Designing a minibinder against a gammaproteobacterial hydrogenase protein

The chemical problem at this site was how to cover leucine, methionine and phenylalanine side chains spread over helices and proline-containing loops, while accommodating the charged residues scattered among them. The target was a hydrogenase protein from Gammaproteobacteria, and the binder was a 93-residue helical miniprotein. All structures and binding outcomes here were predicted, and none was measured.

Target sequence: MCIGVPVQVISPGQWFAKCRDRHGELIDVDIRLVAPPLAGAWLLTFGGAARREMDEAEAAEVLAALDSLEQAMLTQSDPLTGFADLLSRTPELPEHLKK

Starting binder: HLPIDKKRLKKILHSFLKFASKYLEPYEDYFSDENKELFKAMKKIAEEEEEKVDEKELVKVAEENEDLIKFVFQIRPAYYEMYKITIQLLQSP

A model of the two together, with the target as the first chain:
Amino acid sequence: MCIGVPVQVISPGQWFAKCRDRHGELIDVDIRLVAPPLAGAWLLTFGGAARREMDEAEAAEVLAALDSLEQAMLTQSDPLTGFADLLSRTPELPEHLKK
Amino acid sequence: HLPIDKKRLKKILHSFLKFASKYLEPYEDYFSDENKELFKAMKKIAEEEEEKVDEKELVKVAEENEDLIKFVFQIRPAYYEMYKITIQLLQSP
């Protein structure tokens, strides 16, 4: 199953938009299933087709996740080695997780 | 295109559960009965050597524990996204 990949619209067209992928390459994305996007919009794409628009923060989080996974697989590194600061935090459990 | 290495993805997913089990350990007595059972399954997987953990069992336990993982990584939402993507990639043929 394909994973969703964020791309940014450079120039929208009628049925396709020219978008920039996470590596900086221009690609054509099928936009027939989404509302017409504006230049600068972020699209969640599966197999070269847009499923929905993303807000900028969501796109940034997914792109960071993809980059970290790619780096971990290429370098054989553990993506979690820098998380000592999380261990110093003891936030309260939300209601849906506790008794 | 993302390179797919299922052996590496399995190690990454196991590392997520190992980290999360350490983070969550002080909370165990406060979990609901349901979440306590989910956490016990996470701990058991986390204590095993990654090489000996069955991939299908690892994925199942990881998927069932998404809410606890979301709590662990609440200030790092990119890592919660990474966890979900890792599961999706391991579930693909």

Each variant was built on and compared with the reference, meaning the best design so far, initially the starting binder. Residues belong to the binder unless marked as the target's.

1. With asparagine in place of Tyr23 and aspartate in place of Glu81, the binder was predicted to bind far less tightly. Tyr23 had rested against target Leu86 and Leu87, and Glu81 against target Val62. Shorter polar groups probably covered these poorly, but the variant could not be placed reliably on the target.

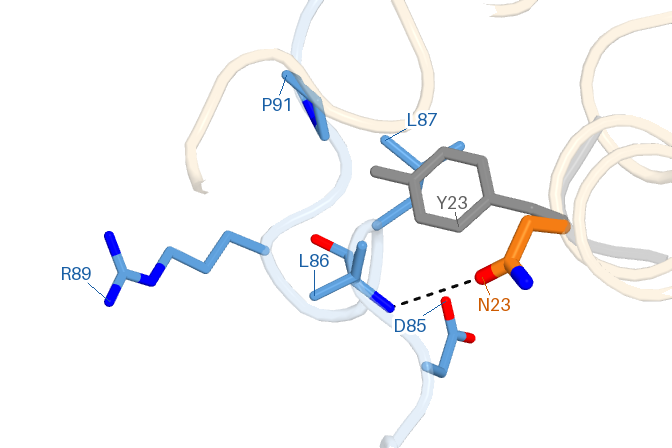
Asparagine (orange) in place of Tyr23 (gray), with target residues including Leu86 and Leu87 (blue). Only one of the repeated predictions is pictured each time, with dashes for its possible hydrogen bonds; the discussion ignores those that don't recur across predictions.

2. Histidine in place of Pro3, serine in place of Leu9 and valine in place of Tyr23 worsened predicted binding. Serine only grazed target Met73, which leucine had covered, and valine reached target Leu87 but not Leu86. Lost nonpolar contact at either spot could have been responsible.

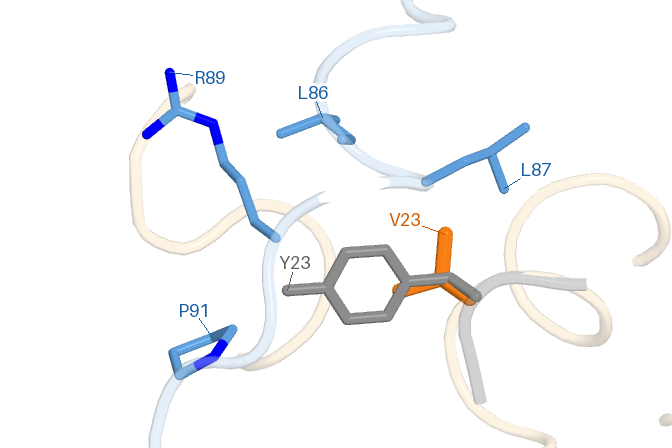
Valine in place of Tyr23, with target Leu86 and Leu87.

3. For valine in place of Ile85, affinity was estimated to be lower than the reference's. This fourth-helix position kept target Leu69 but exchanged target Leu66 for Ile3. Since only one carbon was removed, isoleucine's reach toward that leucine seemed to matter.

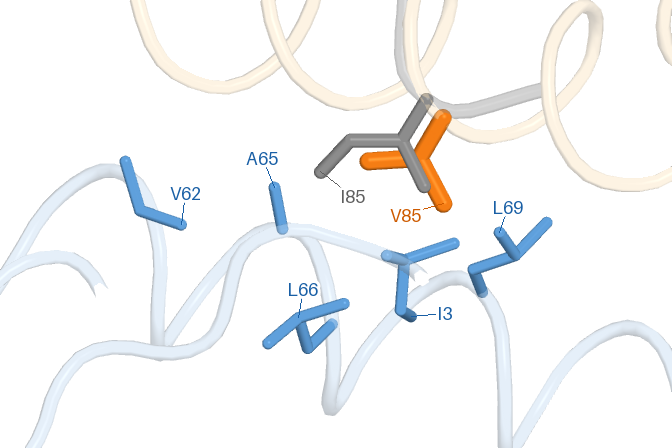
Valine in place of Ile85, with target Ile3, Leu66 and Leu69.

4. What tyrosine in place of Thr86 produced was much weaker predicted binding. The threonine, on the fourth helix, had only brushed target Leu69. A bulky ring may not have fitted there, though no dependable complex emerged to show it.

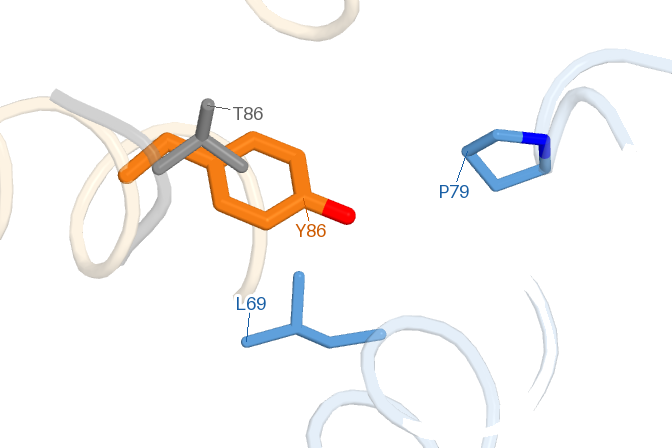
Tyrosine in place of Thr86, with target Leu69 and Pro79.

5. With glutamate in place of Arg8 and glutamine in place of Tyr30, both on the first helix, the modelled binder held the target more tightly. Glu8 stayed against target Met73 and Gln76 but lost arginine's hydrogen bonds to the backbone of target Ala72 and Ser77. Gln30 kept the backbone bond to target Lys99. These contacts did not explain the gain. The variant became the reference.

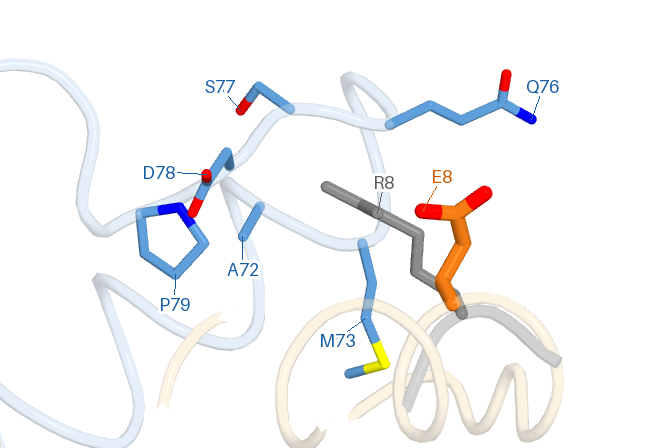
Glutamate in place of Arg8, with target Ala72, Met73, Gln76 and Ser77.

6. Tyrosine in place of Ile75 left computed binding about the same. This loop residue stayed beside target Arg89 and traded target Leu86 for Pro91, while Arg76 picked up the leucine, perhaps compensating. The replacement was not kept.

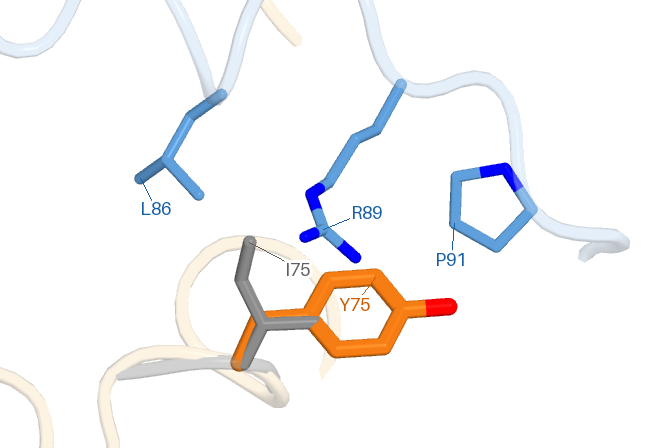
Tyrosine in place of Ile75, with target Leu86, Arg89 and Pro91.

7. The variant with valine in place of Ile12 and methionine in place of Phe31 had a lower estimated affinity than the reference. Valine retained target Pro79 but fell short of target Leu69, and methionine only skimmed target Leu93, where the ring had rested. Either loosening could have accounted for the decline.

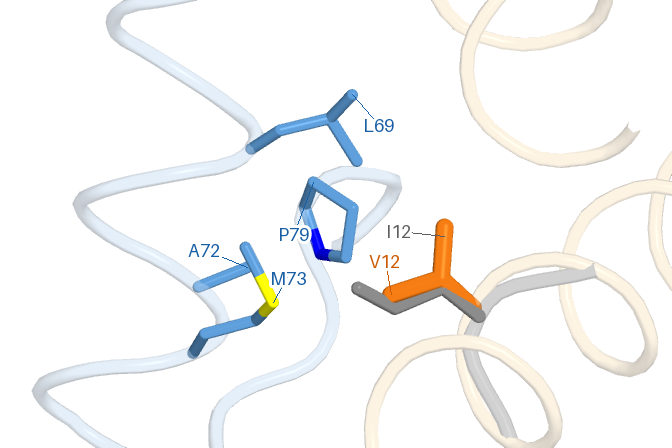
Valine in place of Ile12, with target Leu69 and Pro79.

8. Serine in place of Ala78 produced tighter predicted binding and became part of the reference. Near the start of the fourth helix, both residues touched target Glu61 and hydrogen-bonded to it through their backbone. A small hydroxyl group may have suited this acidic neighbour, but the unchanged contacts offered no firm explanation.

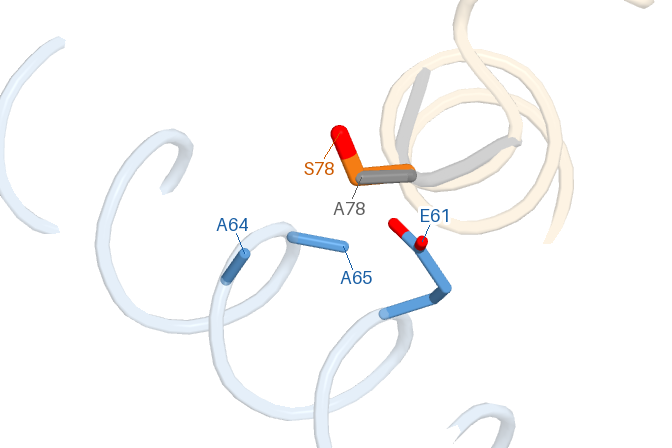
Serine in place of Ala78, with target Glu61, Ala64 and Ala65.

9. With arginine in place of Pro26, the binder was predicted to bind about as tightly. Proline, in the first helix, had made no lasting contact, whereas arginine hydrogen-bonded to the backbone of target Leu87 and Arg89 and lay against target Thr90. Losses elsewhere, including Phe19 against target Leu80, may have offset this, and the reference stood.

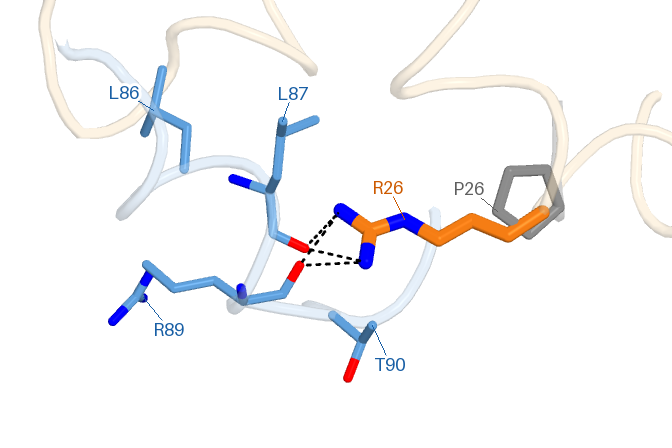
Arginine in place of Pro26, with target Leu87, Arg89 and Thr90.

10. Glycine in place of Tyr23 and asparagine in place of Glu81 worsened modelled binding. Glycine gave up the ring's hold on target Leu86 and Leu87 and its hydrogen bond to the backbone of target Arg89. Asparagine scarcely reached target Glu61 and Val62, so the loss could not be assigned to one position.

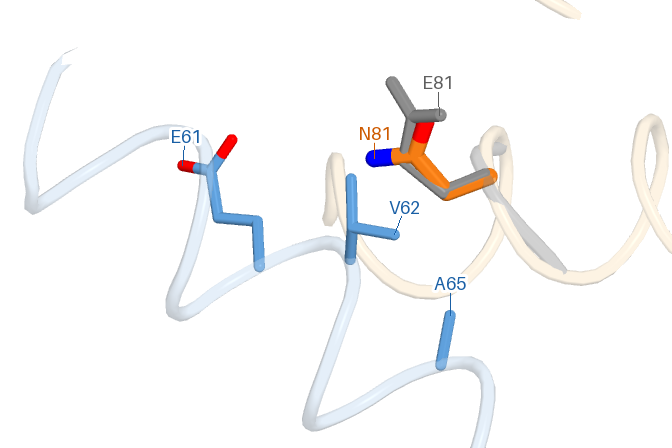
Asparagine in place of Glu81, with target Glu61, Val62 and Ala65.

11. For methionine in place of Ile12, tryptophan in place of Tyr27 and asparagine in place of Arg76, estimated affinity fell far below the reference's. Position 12 shifted from target Leu69 toward Ala72 and Met73. Tryptophan lost the hydrogen bond to the backbone of target Pro91, and neutral asparagine could not keep the salt bridge to target Asp85. These changes plausibly added up.

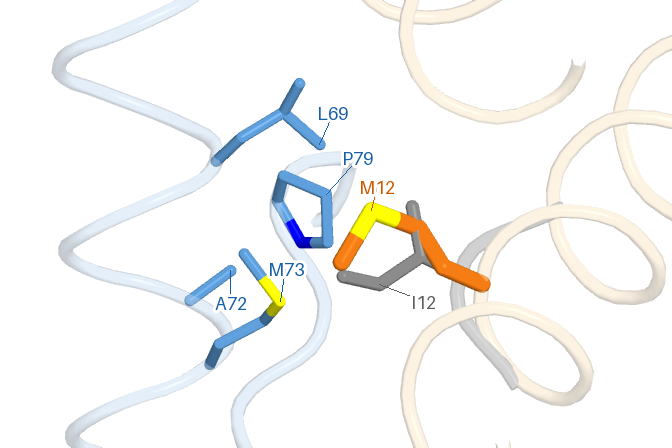
Methionine in place of Ile12, with target Leu69, Ala72, Met73 and Pro79.

12. What aspartate in place of Glu8, tyrosine in place of Phe19 and histidine in place of Tyr23 produced was weaker predicted binding. Aspartate largely withdrew from target Met73 and Gln76, Tyr19 lost target Phe83, and neither new ring reached target Leu86. More polar rings may have suited this greasy patch poorly.

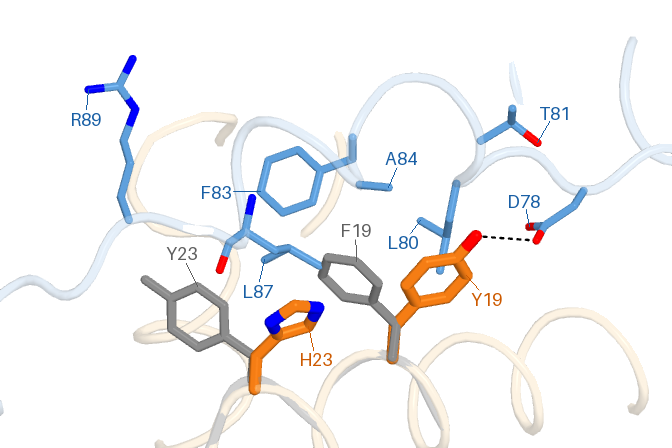
Tyrosine in place of Phe19 and histidine in place of Tyr23, with target Leu80, Phe83, Ala84 and Leu87.

13. With isoleucine in place of Phe73 and valine in place of Glu81, the binder was expected to bind much less tightly. Phe73, on the third helix, had nestled among target Leu80, Phe83 and Leu86, and isoleucine only grazed the last. Valine kept target Val62 and exchanged target Glu61 for Ala65. The missing ring was a plausible cause, but was not tested alone.

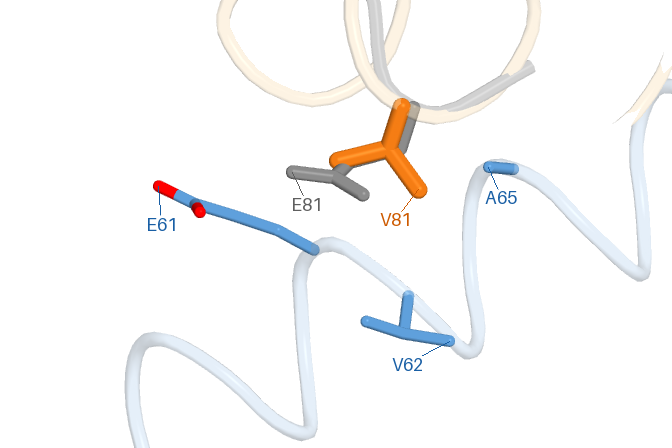
Valine in place of Glu81, with target Glu61, Val62 and Ala65.

14. Arginine in place of Ile4 and aspartate in place of Glu81 greatly worsened predicted binding. Arginine, in the opening loop, met target Met1, whereas isoleucine had brushed target Met73. Aspartate lost target Val62 and put its charge near target Glu61, suggesting repulsion without the packing that glutamate's longer chain supplied.

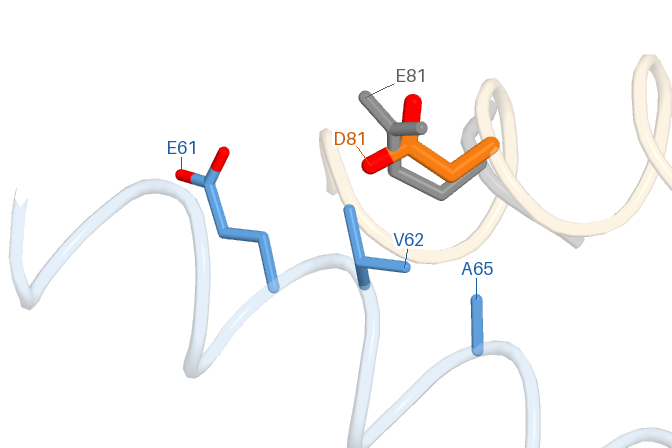
Aspartate in place of Glu81, with target Glu61 and Val62.

15. For glutamate in place of Ile75, affinity was estimated to be close to that of the reference, which stayed unchanged. A salt bridge to target Arg89 replaced nonpolar contact with target Leu86 and Arg89. The exchange seemed roughly even, perhaps because exposed charges must shed water to pair.

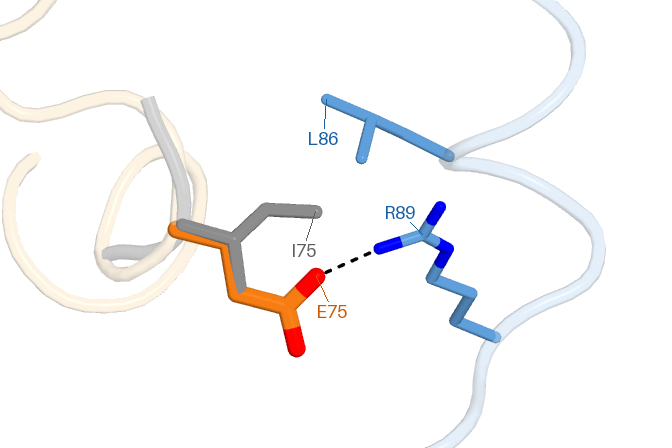
Glutamate in place of Ile75, with target Leu86 and Arg89.

16. Lysine in place of Leu68, with asparagine in place of both Phe71 and Phe73, produced weaker computed binding. Position 68 let go of target Leu97, and position 73 left target Leu80, Phe83 and Leu86. Phe71 had spanned target Pro91 through Pro94 plus Leu97, but asparagine kept only target Pro94. Polar groups apparently could not replace this hydrophobic face of the third helix.

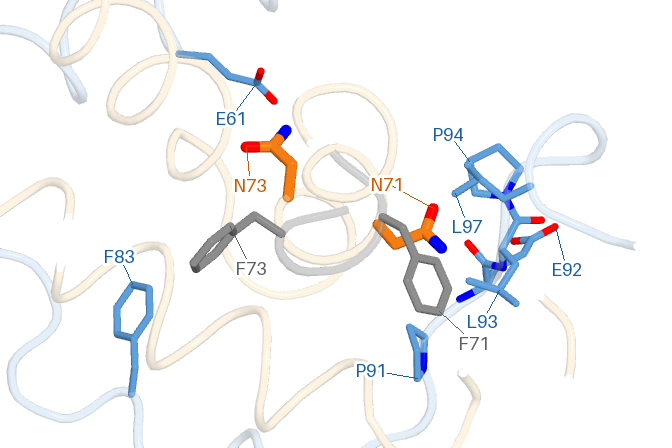
Asparagine in place of Phe71 and Phe73, with target Phe83, Pro91, Leu93, Pro94 and Leu97.

17. With tyrosine in place of Asp5, histidine in place of Tyr27 and isoleucine in place of Ser78, the binder was predicted to bind far less tightly. Tyr5 settled against target Met73 and Leu74, but histidine lost target Thr90 and Pro91, including the hydrogen bond. Isoleucine left target Glu61 for Ala64 and Ala65. The added hydrophobic contact apparently failed to repay these losses.

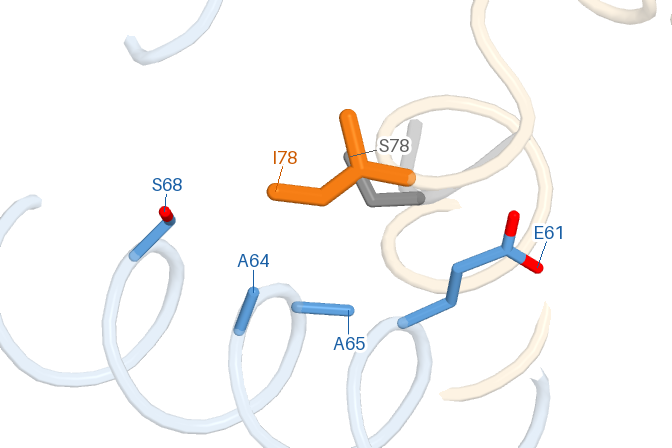
Isoleucine in place of Ser78, with target Glu61, Ala64 and Ala65.

18. Leucine in place of Phe31, glutamate in place of Ile75 and methionine in place of Tyr79 improved predicted binding, giving a new reference. Leucine kept target Leu93, and glutamate both lay along target Arg89 and formed a salt bridge with it. Methionine retained target Leu80 and Phe83 while losing the contact and hydrogen bond with target Pro79. Glu75 alone had made little difference, so the gain presumably involved the other replacements or the combination.

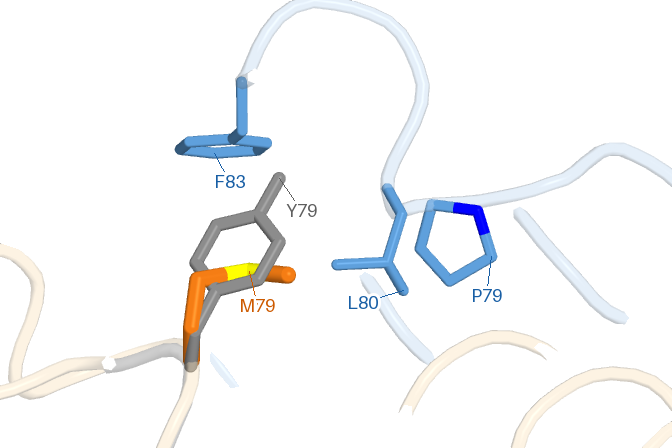
Methionine in place of Tyr79, with target Pro79, Leu80 and Phe83.

19. For leucine in place of Phe71, estimated affinity was lower than the reference's. Leucine held target Pro94 and Leu97 but lost target Pro91, Glu92 and Leu93, and Tyr27 lost its hydrogen bond to the target backbone. Hydrophobicity alone seemed insufficient here, since a broad aromatic ring can cover more of a proline-containing loop.

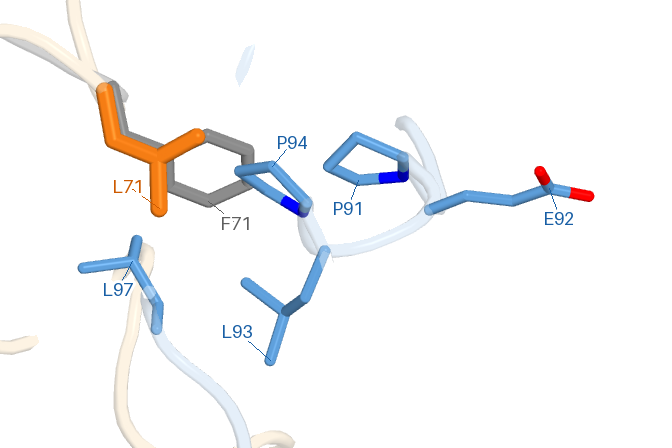
Leucine in place of Phe71, with target Pro91, Glu92, Leu93, Pro94 and Leu97.

The best design was variant 18, predicted to bind far better than the starting binder. It carried Glu8, Gln30, Leu31, Glu75, Ser78 and Met79.

Final binder: HLPIDKKELKKILHSFLKFASKYLEPYEDQLSDENKELFKAMKKIAEEEEEKVDEKELVKVAEENEDLIKFVFQERPSMYEMYKITIQLLQSP

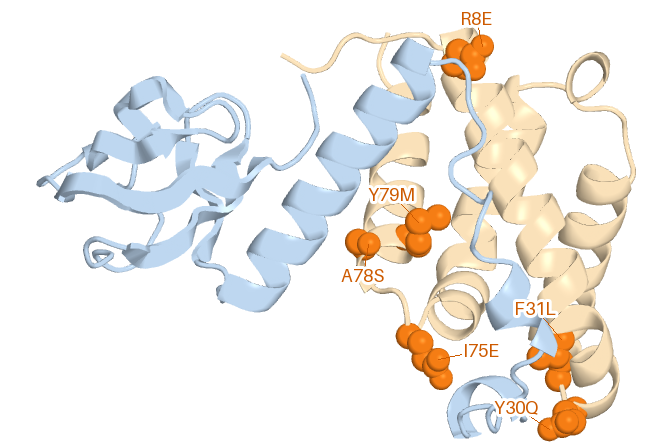
The final complex, with the target pale blue, the binder pale orange and side chains that differ from the start as orange spheres.

Overall, the predictions favored broad hydrophobic coverage. Phe16, Phe19, Tyr23, Phe73 and Met79 covered the patch formed by target Leu80, Phe83, Leu86 and Leu87. Tyr27, Leu31, Leu68 and Phe71 held the target stretch from Thr90 to Leu97, while Leu9, Ile12, Met82 and Ile85 surrounded target Leu69. Single replacements gave the clearest preferences: an aromatic ring at 71, isoleucine's reach at 85 and serine over alanine at 78.

Among polar contacts, the favored designs kept Tyr27 bonded to the target backbone, Arg76 paired with target Asp85, and Glu81 reaching target Val62, although these positions were only changed alongside others. Position 75 tolerated aliphatic, aromatic and acidic side chains, and an added hydrogen bond or salt bridge did not guarantee better predicted binding. The predictions argued against tyrosine at 86, against combinations that shortened Glu81, and against making the rings at 19, 23, 71 and 73 smaller or more polar.